User: The target is a PIN domain-containing protein from Actinoplanes: MIQVRPHILDASALVELFSGHPRLMRLLDDADAGDRFVIVPTLAIAEAQAVLNARQSHWDRILGVRSLLTIDLSPHVAVEIGRLAAPRLARHPVRPPLAGPLMTAQVLHEAQMLNGVIVTRVPEPYDGHDVAVQTI

The starting nanobody is: QVKLEESGGGLVQAGRSLRLSCAASEHAFRGPLMGWFRQAPGKERESVAVIFRSNGKTSYADSVKGRFTISRDNAKKTLYLQMNSLKPEDTAVYYCAAFSKGGRSSISWGQGTQVTVSS

In silico complex, binder last:
Amino acid sequence: MIQVRPHILDASALVELFSGHPRLMRLLDDADAGDRFVIVPTLAIAEAQAVLNARQSHWDRILGVRSLLTIDLSPHVAVEIGRLAAPRLARHPVRPPLAGPLMTAQVLHEAQMLNGVIVTRVPEPYDGHDVAVQTI
Amino acid sequence: QVKLEESGGGLVQAGRSLRLSCAASEHAFRGPLMGWFRQAPGKERESVAVIFRSNGKTSYADSVKGRFTISRDNAKKTLYLQMNSLKPEDTAVYYCAAFSKGGRSSISWGQGTQVTVSS
């Protein structure tokens, strides 16, 4: 029996996608065929771009994949993202790359709301939460 | 403009059935994904069931598999949730949601309909 859960990419997964990671390339192929649903929170894009400095044409190609959706940050969700990020921001003012507290909080929020699977190279920020994580 | 209106909630005895309806604007209904979510008092909102427009595939929370069925009626632009064998644990406000590609917001929510299951 097939279960179709959205895959939610954080910034570390996006960077790996630009590097041609085979599993992520297959995920995008599945999404383009309409067989899988992929979600990319906008803070994950911003944090990945800060590292990638990629051309807009590369982003346009990836973000144009048929069943890939972005999730913007509404004012209501932004307040909640801030609450989720606060303990990490208070304890760890120096942030590791591609694991920023606000970006990971948006990813976590959407995974919880959508019963999604977080796809990440850096799973530690999600430890202790009731979410599914796929480490790549 | 995206609009979603839920109906069909109410008070029902355990073991009985309810069908929820979500009347959707054409824009909401043509999006790639729609679903039902629920929130019980003191708990976080959780997904219950989702349906993809492109291929009709569905996904269910483990707690409702085999009891609940999500479906769509394209002619009426209505999303349904058939809830059978209801349990007190199913008591919650049920929300219809629609996902859109592009634009400012990717998720639109209805106002919710209360389902209360008595033992």

All structures and binding effects here are model predictions, so experiments might show something different.

Numbering each chain sequentially, what does N55H/K57R do in the binder's CDR2?

Model: The starting design has no reliable pose, so Asn55 and Lys57 have no assignable partners. The mutant is inferior by the score. It cannot be placed reliably either, which leaves the cause unknown.

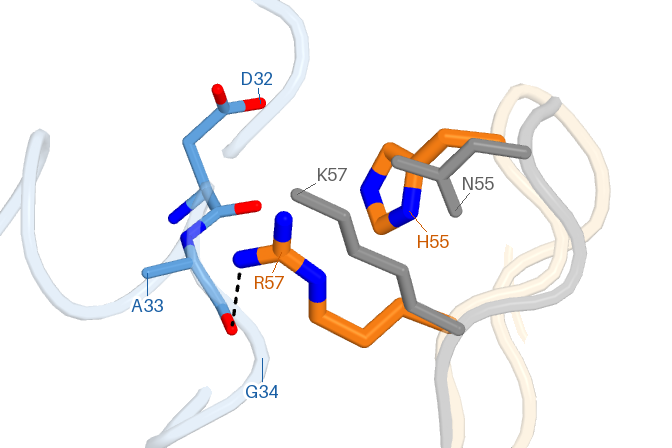
N55H/K57R overlaid near target Asp32, Ala33 and Gly34, with old side chains gray, new ones orange and target residues blue. Only one of the repeated predictions is pictured each time, with dashes for its possible hydrogen bonds; the text goes by what most predictions agree on, which may be fewer bonds.

User: What about K101R/S106R in CDR3?

Model: The partners of Lys101 and Ser106 are likewise unknown. This pair is also inferior by the score, and its placement remains uncertain.

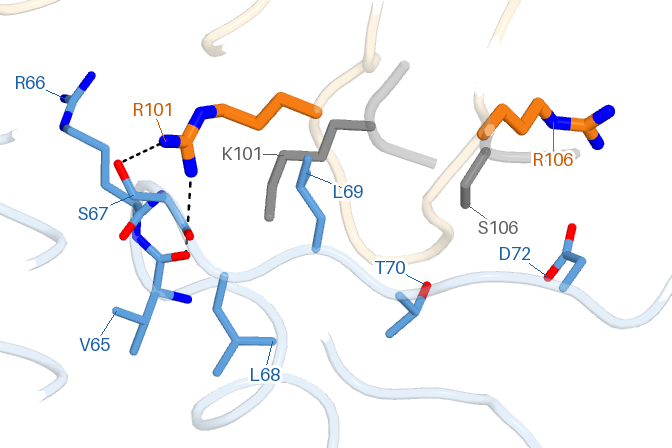
K101R/S106R beside target Val65 through Thr70 and Asp72.

User: And S59Y/K101R?

Model: Ser59 in CDR2, like Lys101, has no defined contacts. By the score, the mutant is inferior to the starting design, which remains the parent. No dependable pose emerges to explain why.

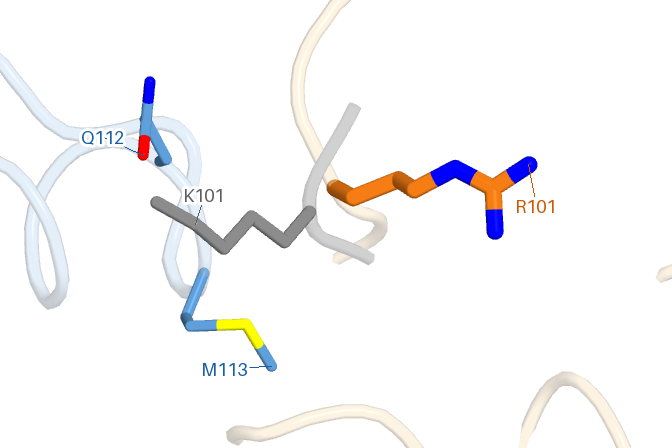
K101R overlaid near target Gln112 and Met113.

User: What happens with S54W/T58S?

Model: Ser54 and Thr58, both in CDR2, start without known partners. The mutant is superior by the score and becomes the parent. It has a credible pose, in which Trp54 hydrogen-bonds to the backbone of target Asp32 and lies against Arg66 and Ser67, while binder Ser58 makes no consistent contact. The broad indole ring may anchor the loop, though neither substitution is tested alone.

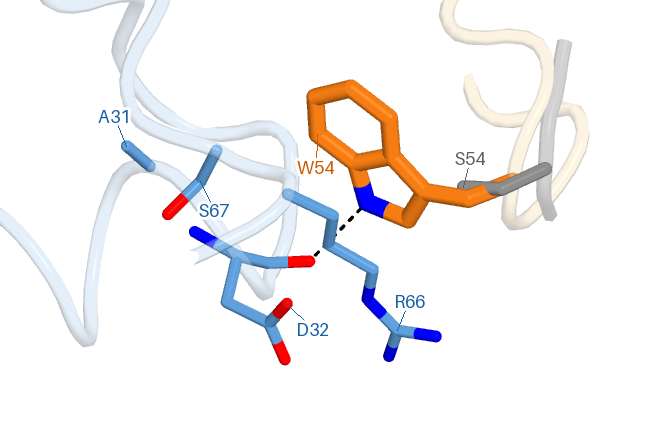
S54W overlaid near target Ala31, Asp32, Arg66 and Ser67.

User: How does S59G/S100Q fare?

Model: Ser59 hydrogen-bonds to the backbone of target Gly34, and Ser100 in CDR3 grazes target Thr70. The result is superior by the score, so both substitutions carry forward. Gly59 brushes target Ile2 and Val4, and Gln100 still only grazes Thr70.

Other contacts rearrange. Binder Ser47 trades a hydrogen bond to target Val4 for one from its own backbone to target Asn115. Binder Phe52 gains packing with target Ile2, and Trp54 with target Gly34, while binder Asn55 and Lys57 lose contacts with target Asp32 and Gly34, respectively. Removing the side chain at 59 may let CDR2 settle differently.

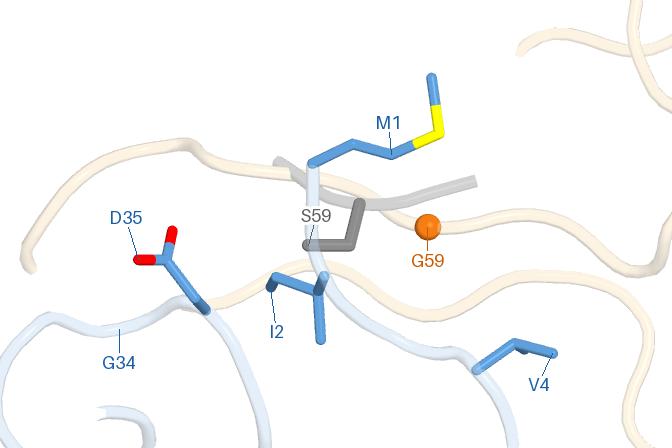
S59G with target Met1, Ile2, Val4, Gly34 and Asp35.

User: What does S58V/G59Y do?

Model: Ser58 lightly touches target Met1 and Ile2, and Gly59 brushes Ile2 and Val4. This mutant is far inferior by the score and has no reliable pose. Larger side chains may crowd the target's N-terminal segment, but either substitution could be responsible.

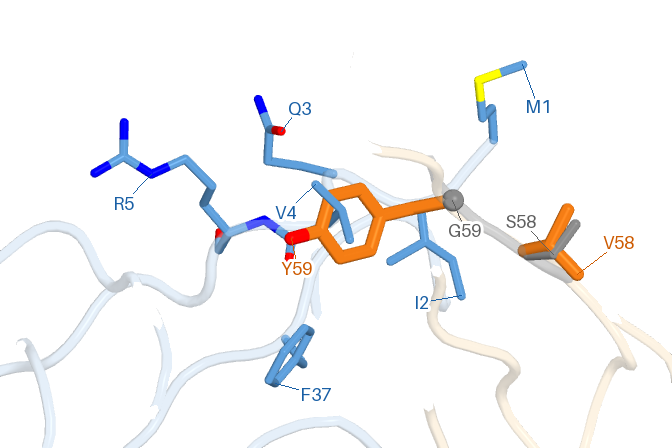
S58V/G59Y overlaid near target Met1 through Arg5 and Phe37.

User: And S58H alone?

Model: Ser58 has just those faint contacts with target Met1 and Ile2. Histidine is inferior by the score. It skims only Ile2, and although binder Lys101 gains contact with target Gly64, Ser47 loses its bond to target Asn115. The ring may shift the binder while adding little itself.

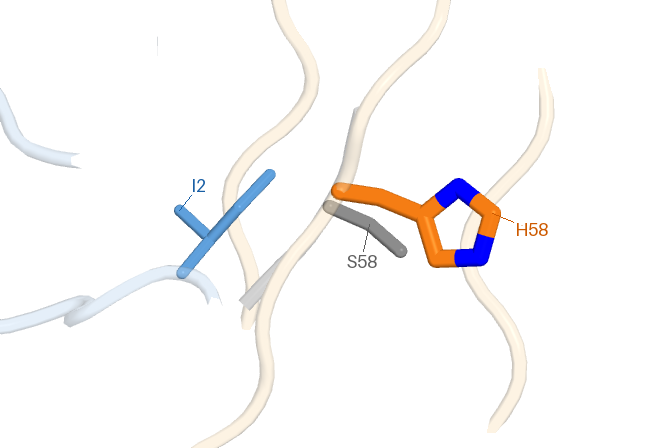
S58H beside target Ile2.

User: What about the reversion W54S/S58T?

Model: Trp54 rests against target Gly34 and Arg66, while Ser58 grazes Met1 and Ile2. By the score, the reversion is far inferior. Ser54 has no lasting contact, though Thr58 forms a main-chain hydrogen bond with target Ile2. Again the contact with target Gly64 appears and the bond to Asn115 goes. Lost tryptophan packing is a plausible cause, but threonine may contribute.

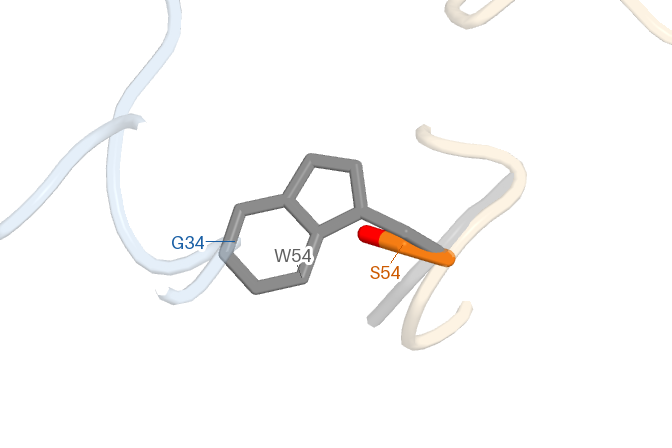
W54S overlaid near target Gly34.

User: How does S105T in CDR3 compare?

Model: Ser105 hydrogen-bonds to target Thr70 and, through its backbone, to Asp72. The mutant is inferior by the score. Thr105 holds no stable contact, suggesting that its extra methyl group disturbs the loop's fit. Binder Phe52 also leaves target Phe37 and Ser47 loses target Asn115, while Lys101 picks up target Gly64.

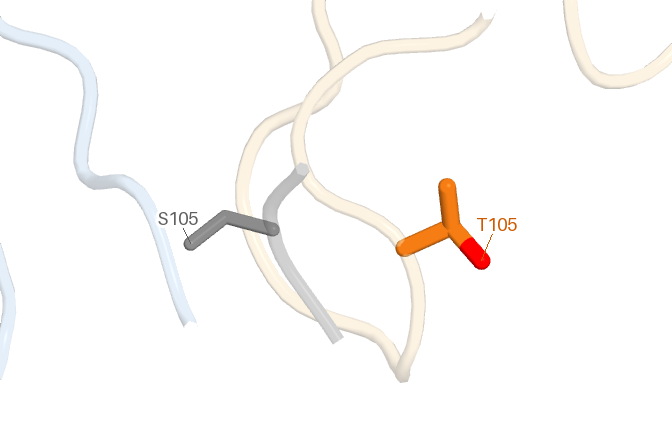
S105T overlaid, with no target residue near enough to draw.

User: What comes of F52Y/K101L?

Model: Phe52 in CDR2 sits against target Ile2, Gly34, Phe37 and Ser67. Lys101 hydrogen-bonds to the backbone of target Leu63, Val65 and Leu68. The pair proves far inferior by the score, with no trustworthy pose. Leucine cannot replace lysine's bonds to backbone carbonyls, and tyrosine may bring a hydroxyl into a tight space. Either could explain the result.

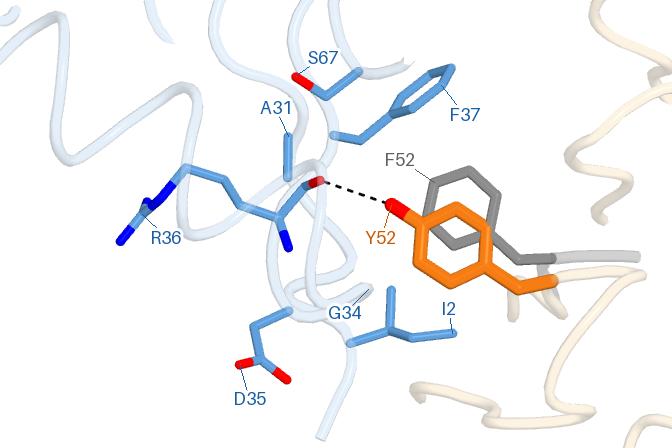
F52Y among target Ile2, Gly34, Phe37 and Ser67.

User: What does G59S do by itself?

Model: Gly59 lies lightly against target Ile2 and Val4. Restoring serine is inferior by the score. Ser59 grazes those residues and Gly34, but binder Ser47, Val50 and Phe52 lose contacts with target Asn115, Val4 and Ile2, respectively. This isolates a benefit of glycine, probably a closer approach for its neighbours.

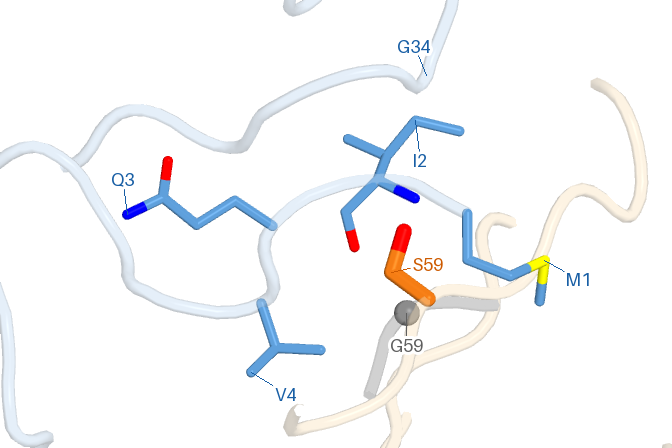
G59S with target Met1 through Val4 and Gly34.

User: And S58L?

Model: Ser58 only just reaches target Met1 and Ile2. Leucine is far inferior by the score. Its backbone bonds to that of Ile2, and binder Tyr60 meets target Met1, but Ser47 loses target Asn115 and Val50 loses target Val4. As with histidine, bulk here seems to cost contacts elsewhere.

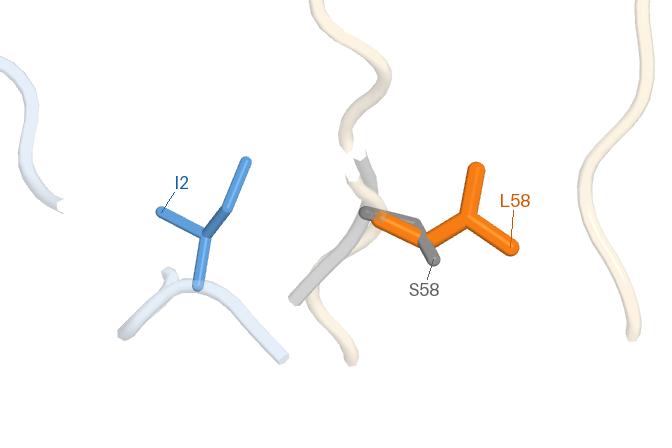
S58L beside target Ile2.

User: What happens with F52L?

Model: Phe52 contacts target Ile2, Gly34, Phe37 and Ser67. This mutant is superior by the score and becomes the parent. Leu52 keeps only the Ile2 and Gly34 contacts. A smaller hydrophobic side chain may fit more easily, though the contacts alone do not explain the gain.

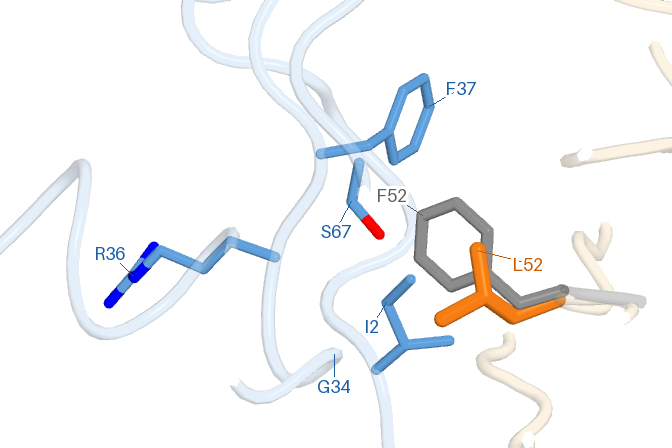
F52L among target Ile2, Gly34, Arg36, Phe37 and Ser67.

User: How about S58G?

Model: In this parent, Ser58 shares a main-chain hydrogen bond with target Ile2. The mutant is about level by the score, so serine stays. Gly58 keeps the bond, and binder Val50 gains contact with Ile2. The serine side chain appears dispensable.

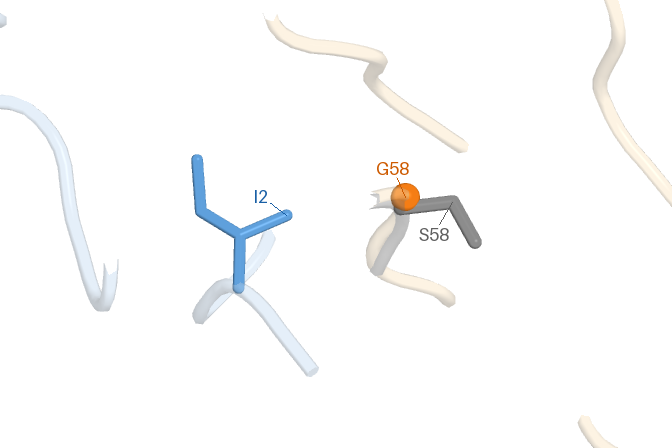
S58G beside target Ile2.

User: What does L52F/G59E do?

Model: Leu52 presses against target Ile2 and Gly34, while Gly59 skims Met1, Ile2 and Val4. The mutant is far inferior by the score and cannot be placed with confidence. Phenylalanine is compatible with a defined pose in earlier parents, so glutamate's size and charge are the likelier cause, although it is not tested alone.

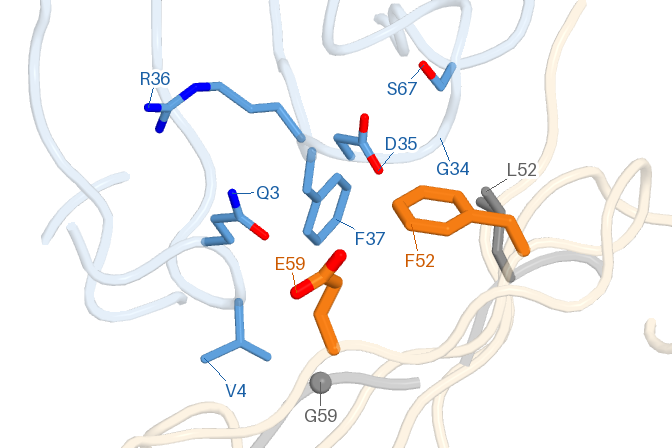
L52F/G59E near target Val4, Gly34, Asp35, Phe37 and Ser67.

User: Which design is best overall, and what does this target want?

Model: The best carries F52L/S54W/T58S/S59G/S100Q: QVKLEESGGGLVQAGRSLRLSCAASEHAFRGPLMGWFRQAPGKERESVAVILRWNGKSGYADSVKGRFTISRDNAKKTLYLQMNSLKPEDTAVYYCAAFQKGGRSSISWGQGTQVTVSS

It is far superior to the start by the score, and its interface is confidently predicted.

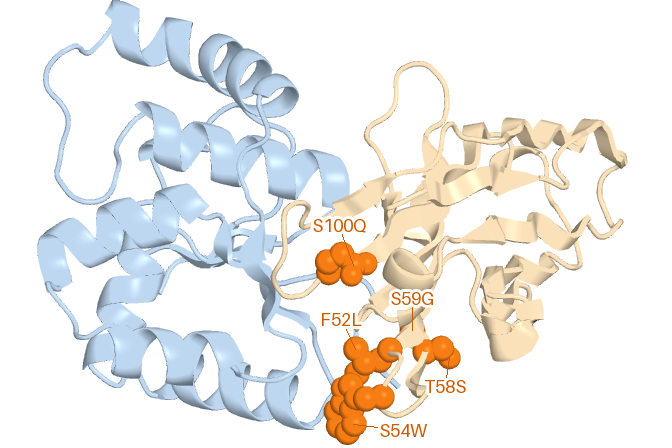
The whole final complex, with the target pale blue, the binder pale orange and side chains that differ from the start as orange spheres.

The predictions favor a broad hydrophobic contact. Binder Pro32, Leu33, Phe99 and Ile107 together cover target Phe37, Ile39, Leu69, Ile71 and Leu114. The binder's framework residues Phe37, Arg45 and Trp109 meet the target helix bearing Met113 and Leu114. None of these binder positions is varied, so their roles rest on the modelled structure.

Polar contacts accompany that packing. Binder Lys101 bonds to the backbone of target Leu63, Val65 and Leu68, and binder Ser106 to that of target Thr70 and Asp72. Binder Lys57 forms a salt bridge with target Asp35, and binder Ser47 links to target Val4 and Asn115.

In CDR2, the predictions favor hydrophobic leucine over phenylalanine at 52, a large aromatic such as tryptophan at 54, serine or glycine at 58, and glycine at 59. They argue against bulk at 58 or 59 beside the target's N-terminus and against threonine at 105. Less certainly, they also discourage replacing Lys101 or making changes that pull Ser47 away from target Asn115.